# Mutating a minibinder against the endodeoxyribonuclease RusA

The target is the crossover junction endodeoxyribonuclease RusA from Pseudomonas sp. RIT 411.

Target sequence: MTEILLPWPPSNNTYYRRVGAKTLISEKGRQYTRVVTQLCVVAKLARRDGRLQVVITACPPDRRQRDLDNMLKGLLDALTHGGAWIDDSQIDDLRIVRGPVTAGGTVSIQIEEISA

Starting binder sequence: RRERLFRALDKLFEDLSKVLSKEFDEAVKFLKRAFREKRKNFRSIEGLIRAIRKEIRDNIPLGFKANRVLRILEKAVEAQ

Folding the sequences together gives this model.
């Protein structure tokens, strides 16, 4: 089981930008993805081709109401690009849970291979 | 191997101030400087982190925020 901590991700609406008919990663999304990439390098995460269980604990920066999955798509895209796995289609068991309010916010990512 | 790790850390500190709230800016600057200054004296990232954590305990104004940023790095190092 591998666990890493990440900064609070931008919301999906901030992570992506619409440009005409296309949806692109925004500058804030790119900045976040670079941080995730460097943390994956430090953690020596290897792109594995197996089936994965991923548990995300989202610890928001304050008590404002937020949908639990408000940042999930961007977060998973950043982890994929950063090299936590080859493709998020490998994830057979995905759980996201709300954690305690934490100054500045954070997310914990737990990754475990599923035995065949 | 160690060189790739420290290069990743340098890039990480450049980008952390952009993704963390502005209240962490001084903590990030402190950690960036501390890693650069102490890397010559330590052969392992784990030993370097321990030394920096001790220095944070001695510097109360930055302690809470610096510990939060350092914990992100510690968890990544522990994941190896």

All structures and binding effects described here are predicted by computation, and none has been measured.

## Round 1: Q80→Y

Q80→Y is predicted to bind far worse than the starting design, which remains the reference, the best design so far. At the binder's C-terminus, Q80 hydrogen-bonds to the backbone of target V42 and rests against A43 and K44. With tyrosine, the binder cannot be placed reliably. The bulky ring may be unable to fit where the slender amide does.

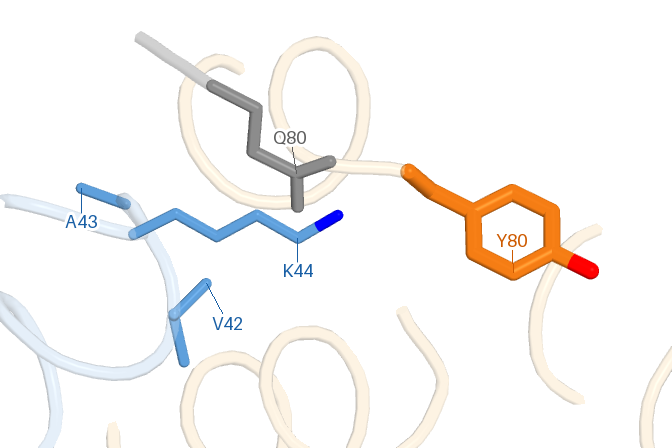
Q80→Y is overlaid on the earlier pose, with the old side chain gray, the new one orange and target V42, A43 and K44 blue. In every panel, a dashed line is a polar contact in that particular model; the text goes by what most predictions agree on, which may be fewer bonds.

## Round 2: R4→E + R68→Q + K75→V

Together, R4→E + R68→Q + K75→V are predicted to be neutral, and the reference stands. In binder helix 4, Q68 preserves arginine's hydrogen bond to the backbone of target A103. V75 gives up lysine's salt bridge to target E3 but lies against E3, I4 and L5, so nonpolar contact may compensate. In helix 1, position 4 loses only a glancing contact with target V41.

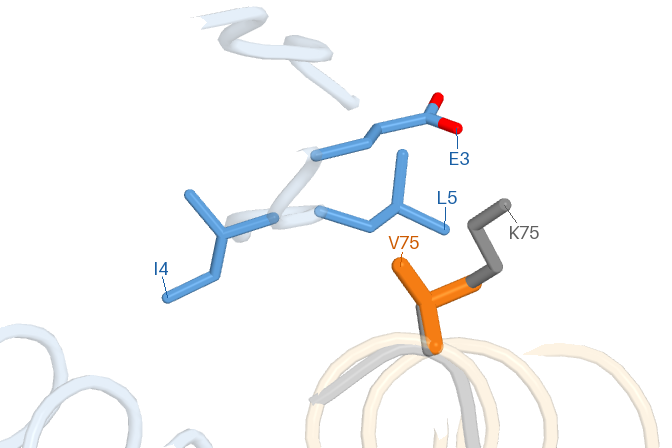
K75→V is shown beside target E3, I4 and L5.

## Round 3: F64→I + R68→Q + A76→L

The predicted effect of F64→I + R68→Q + A76→L, all in helix 4, is strongly negative, and no dependable complex emerges. In the reference, F64 has no lasting target contact, while A76 sits against target V42. Since Q68 is tolerated in round 2, crowding by the larger leucine is a reasonable suspect, though its effect is not isolated.

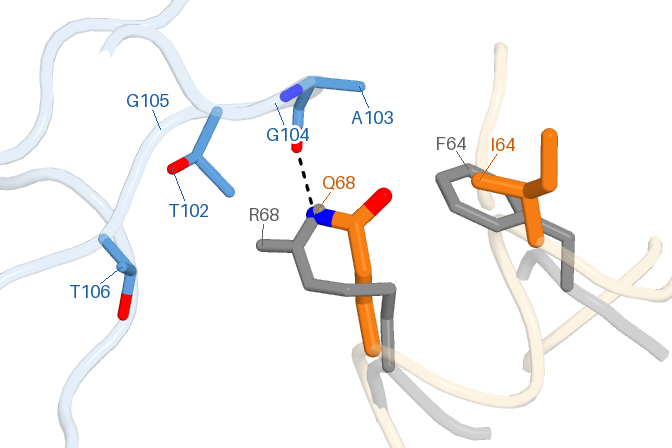
R68→Q and F64→I appear with target residues T102 through T106.

## Round 4: F64→Y + L73→Q + Q80→S

F64→Y + L73→Q + Q80→S is computed to be highly unfavorable, leaving the binding mode uncertain. Serine may be too short to reproduce Q80's hydrogen bond to target V42. Neither F64 nor L73 steadily engages the target, but a polar residue at 73 could disturb the binder's own packing.

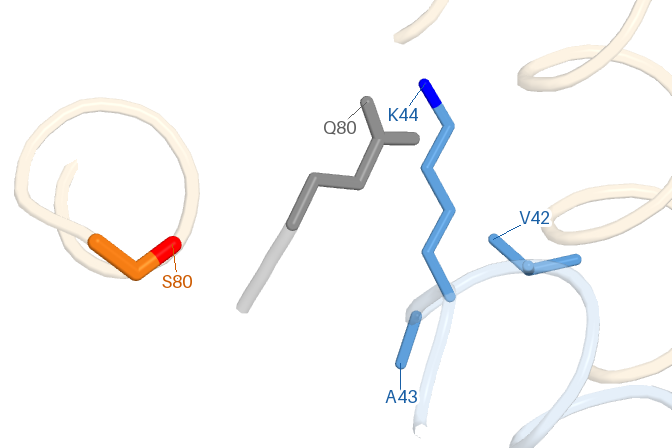
Q80→S is laid onto the earlier pose near target V42, A43 and K44.

## Round 5: F24→M + K75→L + A76→V

With F24→M + K75→L + A76→V, the design is predicted to bind much worse and has no trustworthy placement. Three contact sites change at once: binder F24 against target A103 and G104, K75 against E3 and L5, and A76 against V42. The flat ring of F24 may suit the exposed backbone around a glycine better than methionine does. Valine also adds bulk at 76 and favors helices less than alanine.

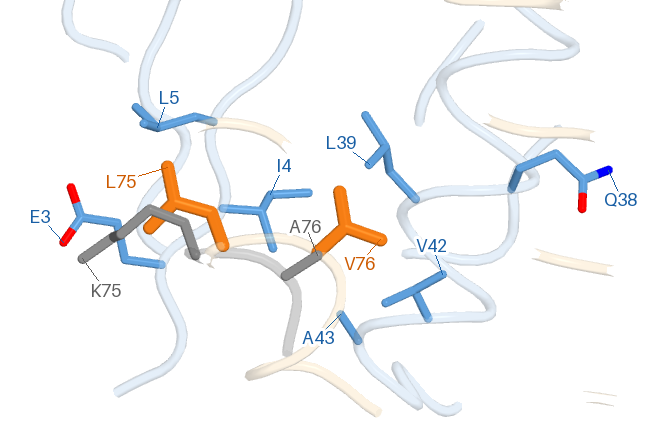
K75→L and A76→V are overlaid on the earlier pose, with target residues including E3, L5 and V42.

## Round 6: L12→F

L12→F alone is predicted to be strongly deleterious. From helix 1, L12 nestles among V35, Q38 and L39 on the target's helix, whereas the phenylalanine variant finds no convincing fit. Both side chains are hydrophobic, so the likely problem is shape: a larger, rigid ring could hold the helices apart.

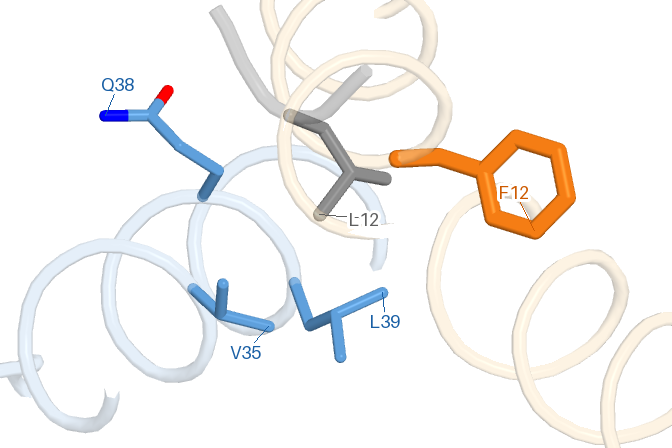
L12→F is superimposed on the earlier pose among target V35, Q38 and L39.

## Round 7: R68→A + R71→P + K75→P

R68→A + R71→P + K75→P has a large negative predicted effect, with no reliable complex. The side chains that bond to target A103 (R68) and pair with target E3 (K75) both disappear. R71 only grazes target L5, but proline lacks the backbone NH a helix needs, so two prolines probably distort helix 4.

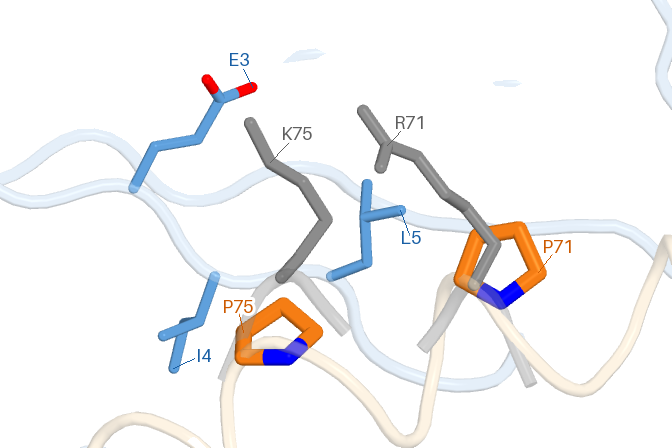
K75→P and R71→P are mapped onto the earlier pose beside target E3, I4 and L5.

## Round 8: L5→Q

The binder mutation L5→Q is predicted to be beneficial, and this variant becomes the reference. Leucine at this helix 1 position simply leans on target V42. Glutamine keeps that contact, hydrogen-bonds to the V42 backbone and reaches target K44. Farther along, binder V19 gains contact with target Y32. The gain plausibly arises because even a hydrophobic target residue offers polar backbone atoms, which an amide can use and leucine cannot.

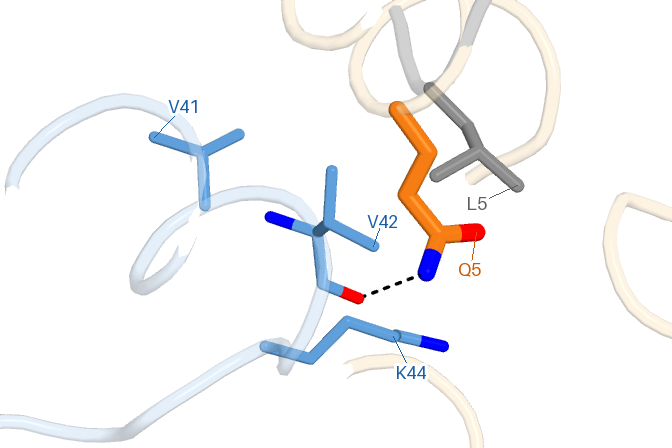
L5→Q is shown with target V41, V42 and K44.

## Round 9: I49→A

I49→A is computed to be very unfavorable against the new reference. Neither residue at this helix 3 position holds a target contact, yet the interface shifts. Binder L9, V19 and K75 lose their packing against target V42, Y32 and E3, respectively, while F24, R68 and I72 pick up G104, T102 and P7. Isoleucine may brace the fold that positions the binding helices.

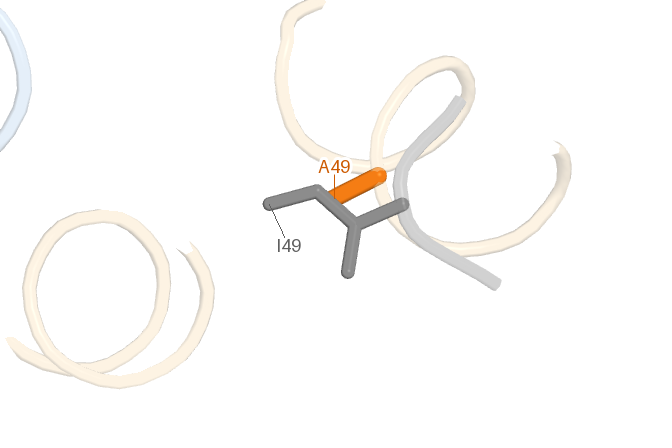
I49→A is shown with no target residue close enough to draw.

## Round 10: E37→R + I56→A + V77→I

The variant E37→R + I56→A + V77→I is predicted to bind better and takes over as the reference, retaining Q5. Binder positions 37 and 56, in helices 2 and 3, have no steady target partner, and position 77 only brushes target V42 before and after. The new contacts lie elsewhere, between binder F24 and target G104 and between binder F64 and target A103. A subtle repacking of the helices could explain this, but no single mutation can be credited.

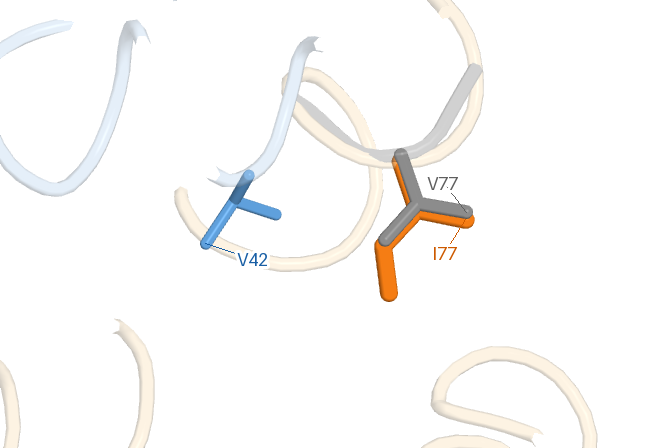
V77→I is shown next to target V42.

## Round 11: D25→S

D25→S is predicted to be neutral and is not kept. This helix 2 position makes no sustained target contact with either side chain. Binder F64 loses its contact with target A103, which suggests that this contact is not essential by itself.

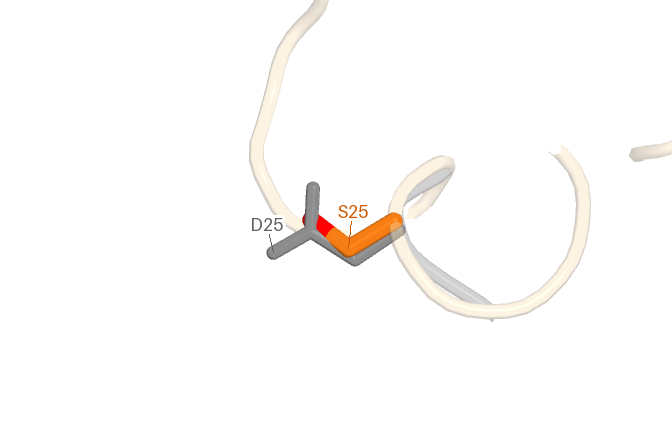
D25→S appears without target residues, as none lies nearby.

## Round 12: K11→G + K40→A + L62→I

For K11→G + K40→A + L62→I, the predicted effect is sharply negative. Binder K11 lies along target Q38, which glycine hardly reaches, and binder R68 loses its hydrogen bond to target A103. Positions 40 and 62 stay out of the interface. Glycine may both remove packing and loosen helix 1, although the other mutations could contribute through the fold.

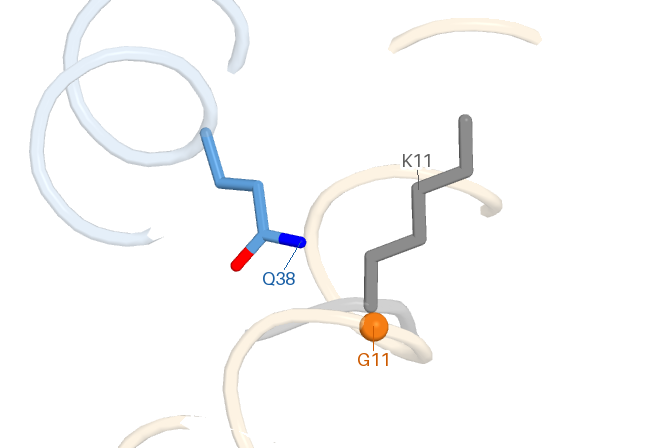
K11→G is shown beside target Q38.

## Round 13: I45→P + F64→N + R68→F

I45→P + F64→N + R68→F is predicted to be severely deleterious, and the binder's position becomes uncertain. In the reference, R68 hydrogen-bonds to the backbone of target A103 and G105, something a phenylalanine side chain cannot do. Asparagine removes the F64 ring that meets A103. I45 only skims target V42, but proline could disturb helix 3. Any of these may contribute.

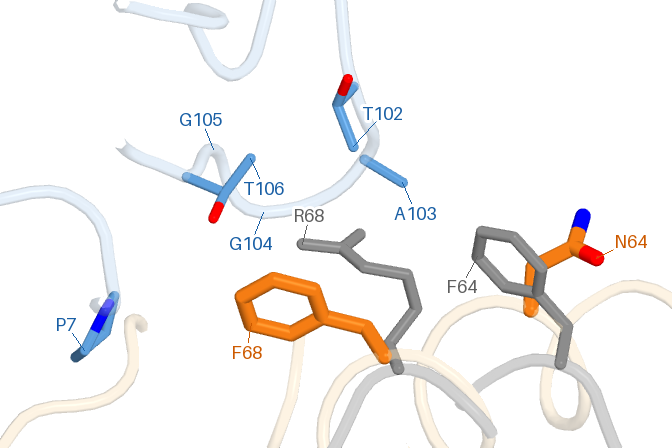
R68→F and F64→N appear with target P7 and T102 through T106.

## Round 14: R4→A + L9→I + E23→A

R4→A + L9→I + E23→A is predicted to bind far worse, with no well-defined complex. In this reference, binder R4 touches target V41, L9 touches V42, and E23 only grazes A103 and G104. Shortening R4 and moving the side-chain branch at position 9 may spoil the fit of helix 1, but the three effects cannot be separated.

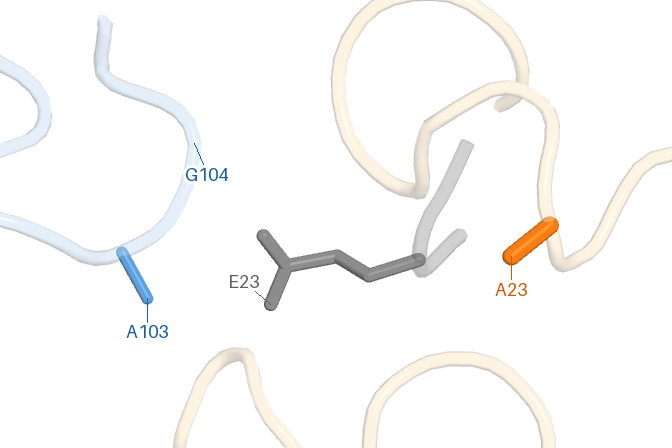
E23→A is laid onto the earlier pose near target A103 and G104.

## Round 15: D15→N

The computed effect of D15→N is neutral, so aspartate stays. Removing this helix 1 charge breaks the salt bridge to target R34, leaving asparagine in faint contact with R34, V35 and Q38. Meanwhile, the backbone of binder L12 gains a hydrogen bond to target Q38. That bond may compensate, or the salt bridge may contribute little.

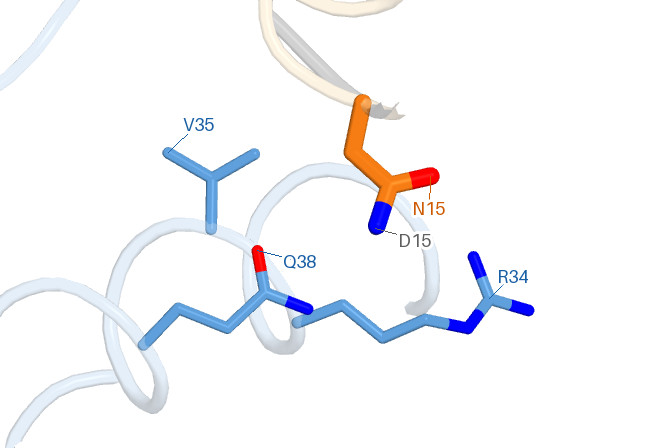
D15→N is shown with target R34, V35 and Q38.

## Round 16: K54→R

With K54→R, the design is predicted to bind about as well, and the reference is unchanged. Neither side chain engages the target from helix 3, and both are long and positively charged, consistent with an easy exchange.

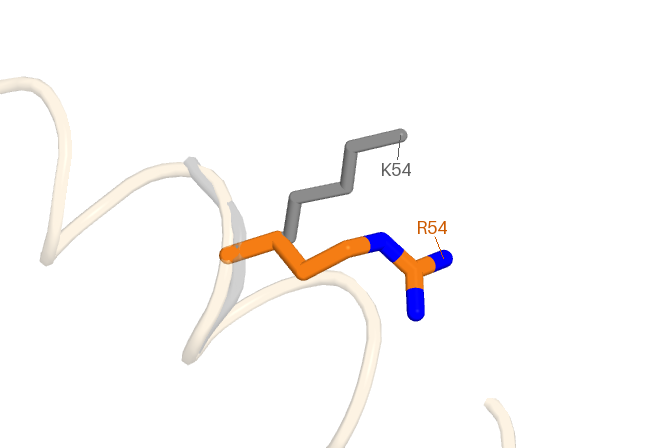
K54→R is shown with no target residue in range.

## Round 17: K18→P

K18→P is computed to be strongly unfavorable. Binder K18 contacts target Q31 but sits near the like-charged R34. Proline removes that possible repulsion, yet no credible complex results. Losing the Q31 contact and disrupting the end of helix 1 probably outweigh any electrostatic relief.

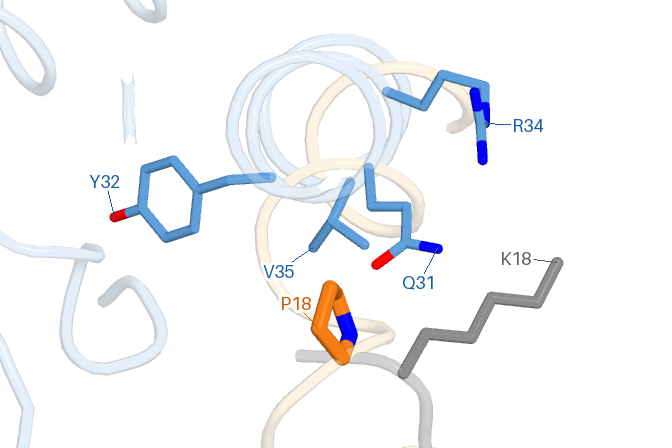
K18→P is overlaid on the earlier pose beside target Q31, Y32, R34 and V35.

## Round 18: S21→P

S21→P is predicted to be neutral and is not carried forward. Serine lightly touches target G104, proline settles against it, and binder R68 gains contact with target T102. These additions bring no clear benefit. Position 21 lies in a loop, which likely accommodates proline more readily than a helix does.

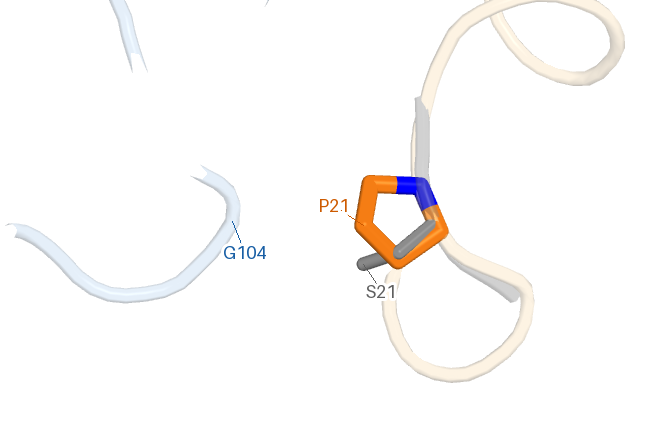
S21→P is shown next to target G104.

## The final design: L5→Q + E37→R + I56→A + V77→I

The best design overall is the reference from round 10. It is predicted to bind far better than the start, and its interface is modelled with confidence.

Final binder sequence: RRERQFRALDKLFEDLSKVLSKEFDEAVKFLKRAFRRKRKNFRSIEGLIRAIRKEARDNIPLGFKANRVLRILEKAIEAQ

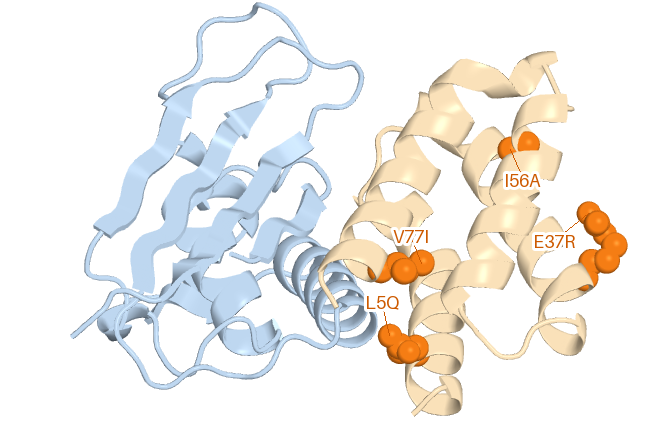
The whole final complex shows the target in pale blue and the binder in pale orange, with side chains that differ from the start as orange spheres.

## What this target wants from a binder

Along the target helix from Q31 to A43, the predictions favor closely fitting aliphatic side chains: binder A8, L9, L12 and V19 in helix 1, with I72 and A76 in helix 4. Leucine is strongly preferred to phenylalanine at 12. Alanine looks safest at 76, although larger residues appear only alongside other mutations.

Where the target exposes backbone, the predictions favor hydrogen-bond donors. Binder Q5, bonding to target V42, is the clearest case. Binder position 68 reaches target A103 with either arginine or glutamine, while F24 lays its ring against the same loop. Glutamine is preferred to tyrosine at binder position 80, though in the final model it bonds to target A43 through its own backbone.

The salt bridges from binder D15 and K75 appear replaceable. The predictions argue against proline in the binding helices and, less directly, glycine at 11. They also favor keeping binder I49, a residue that seems to support the interface without being part of it.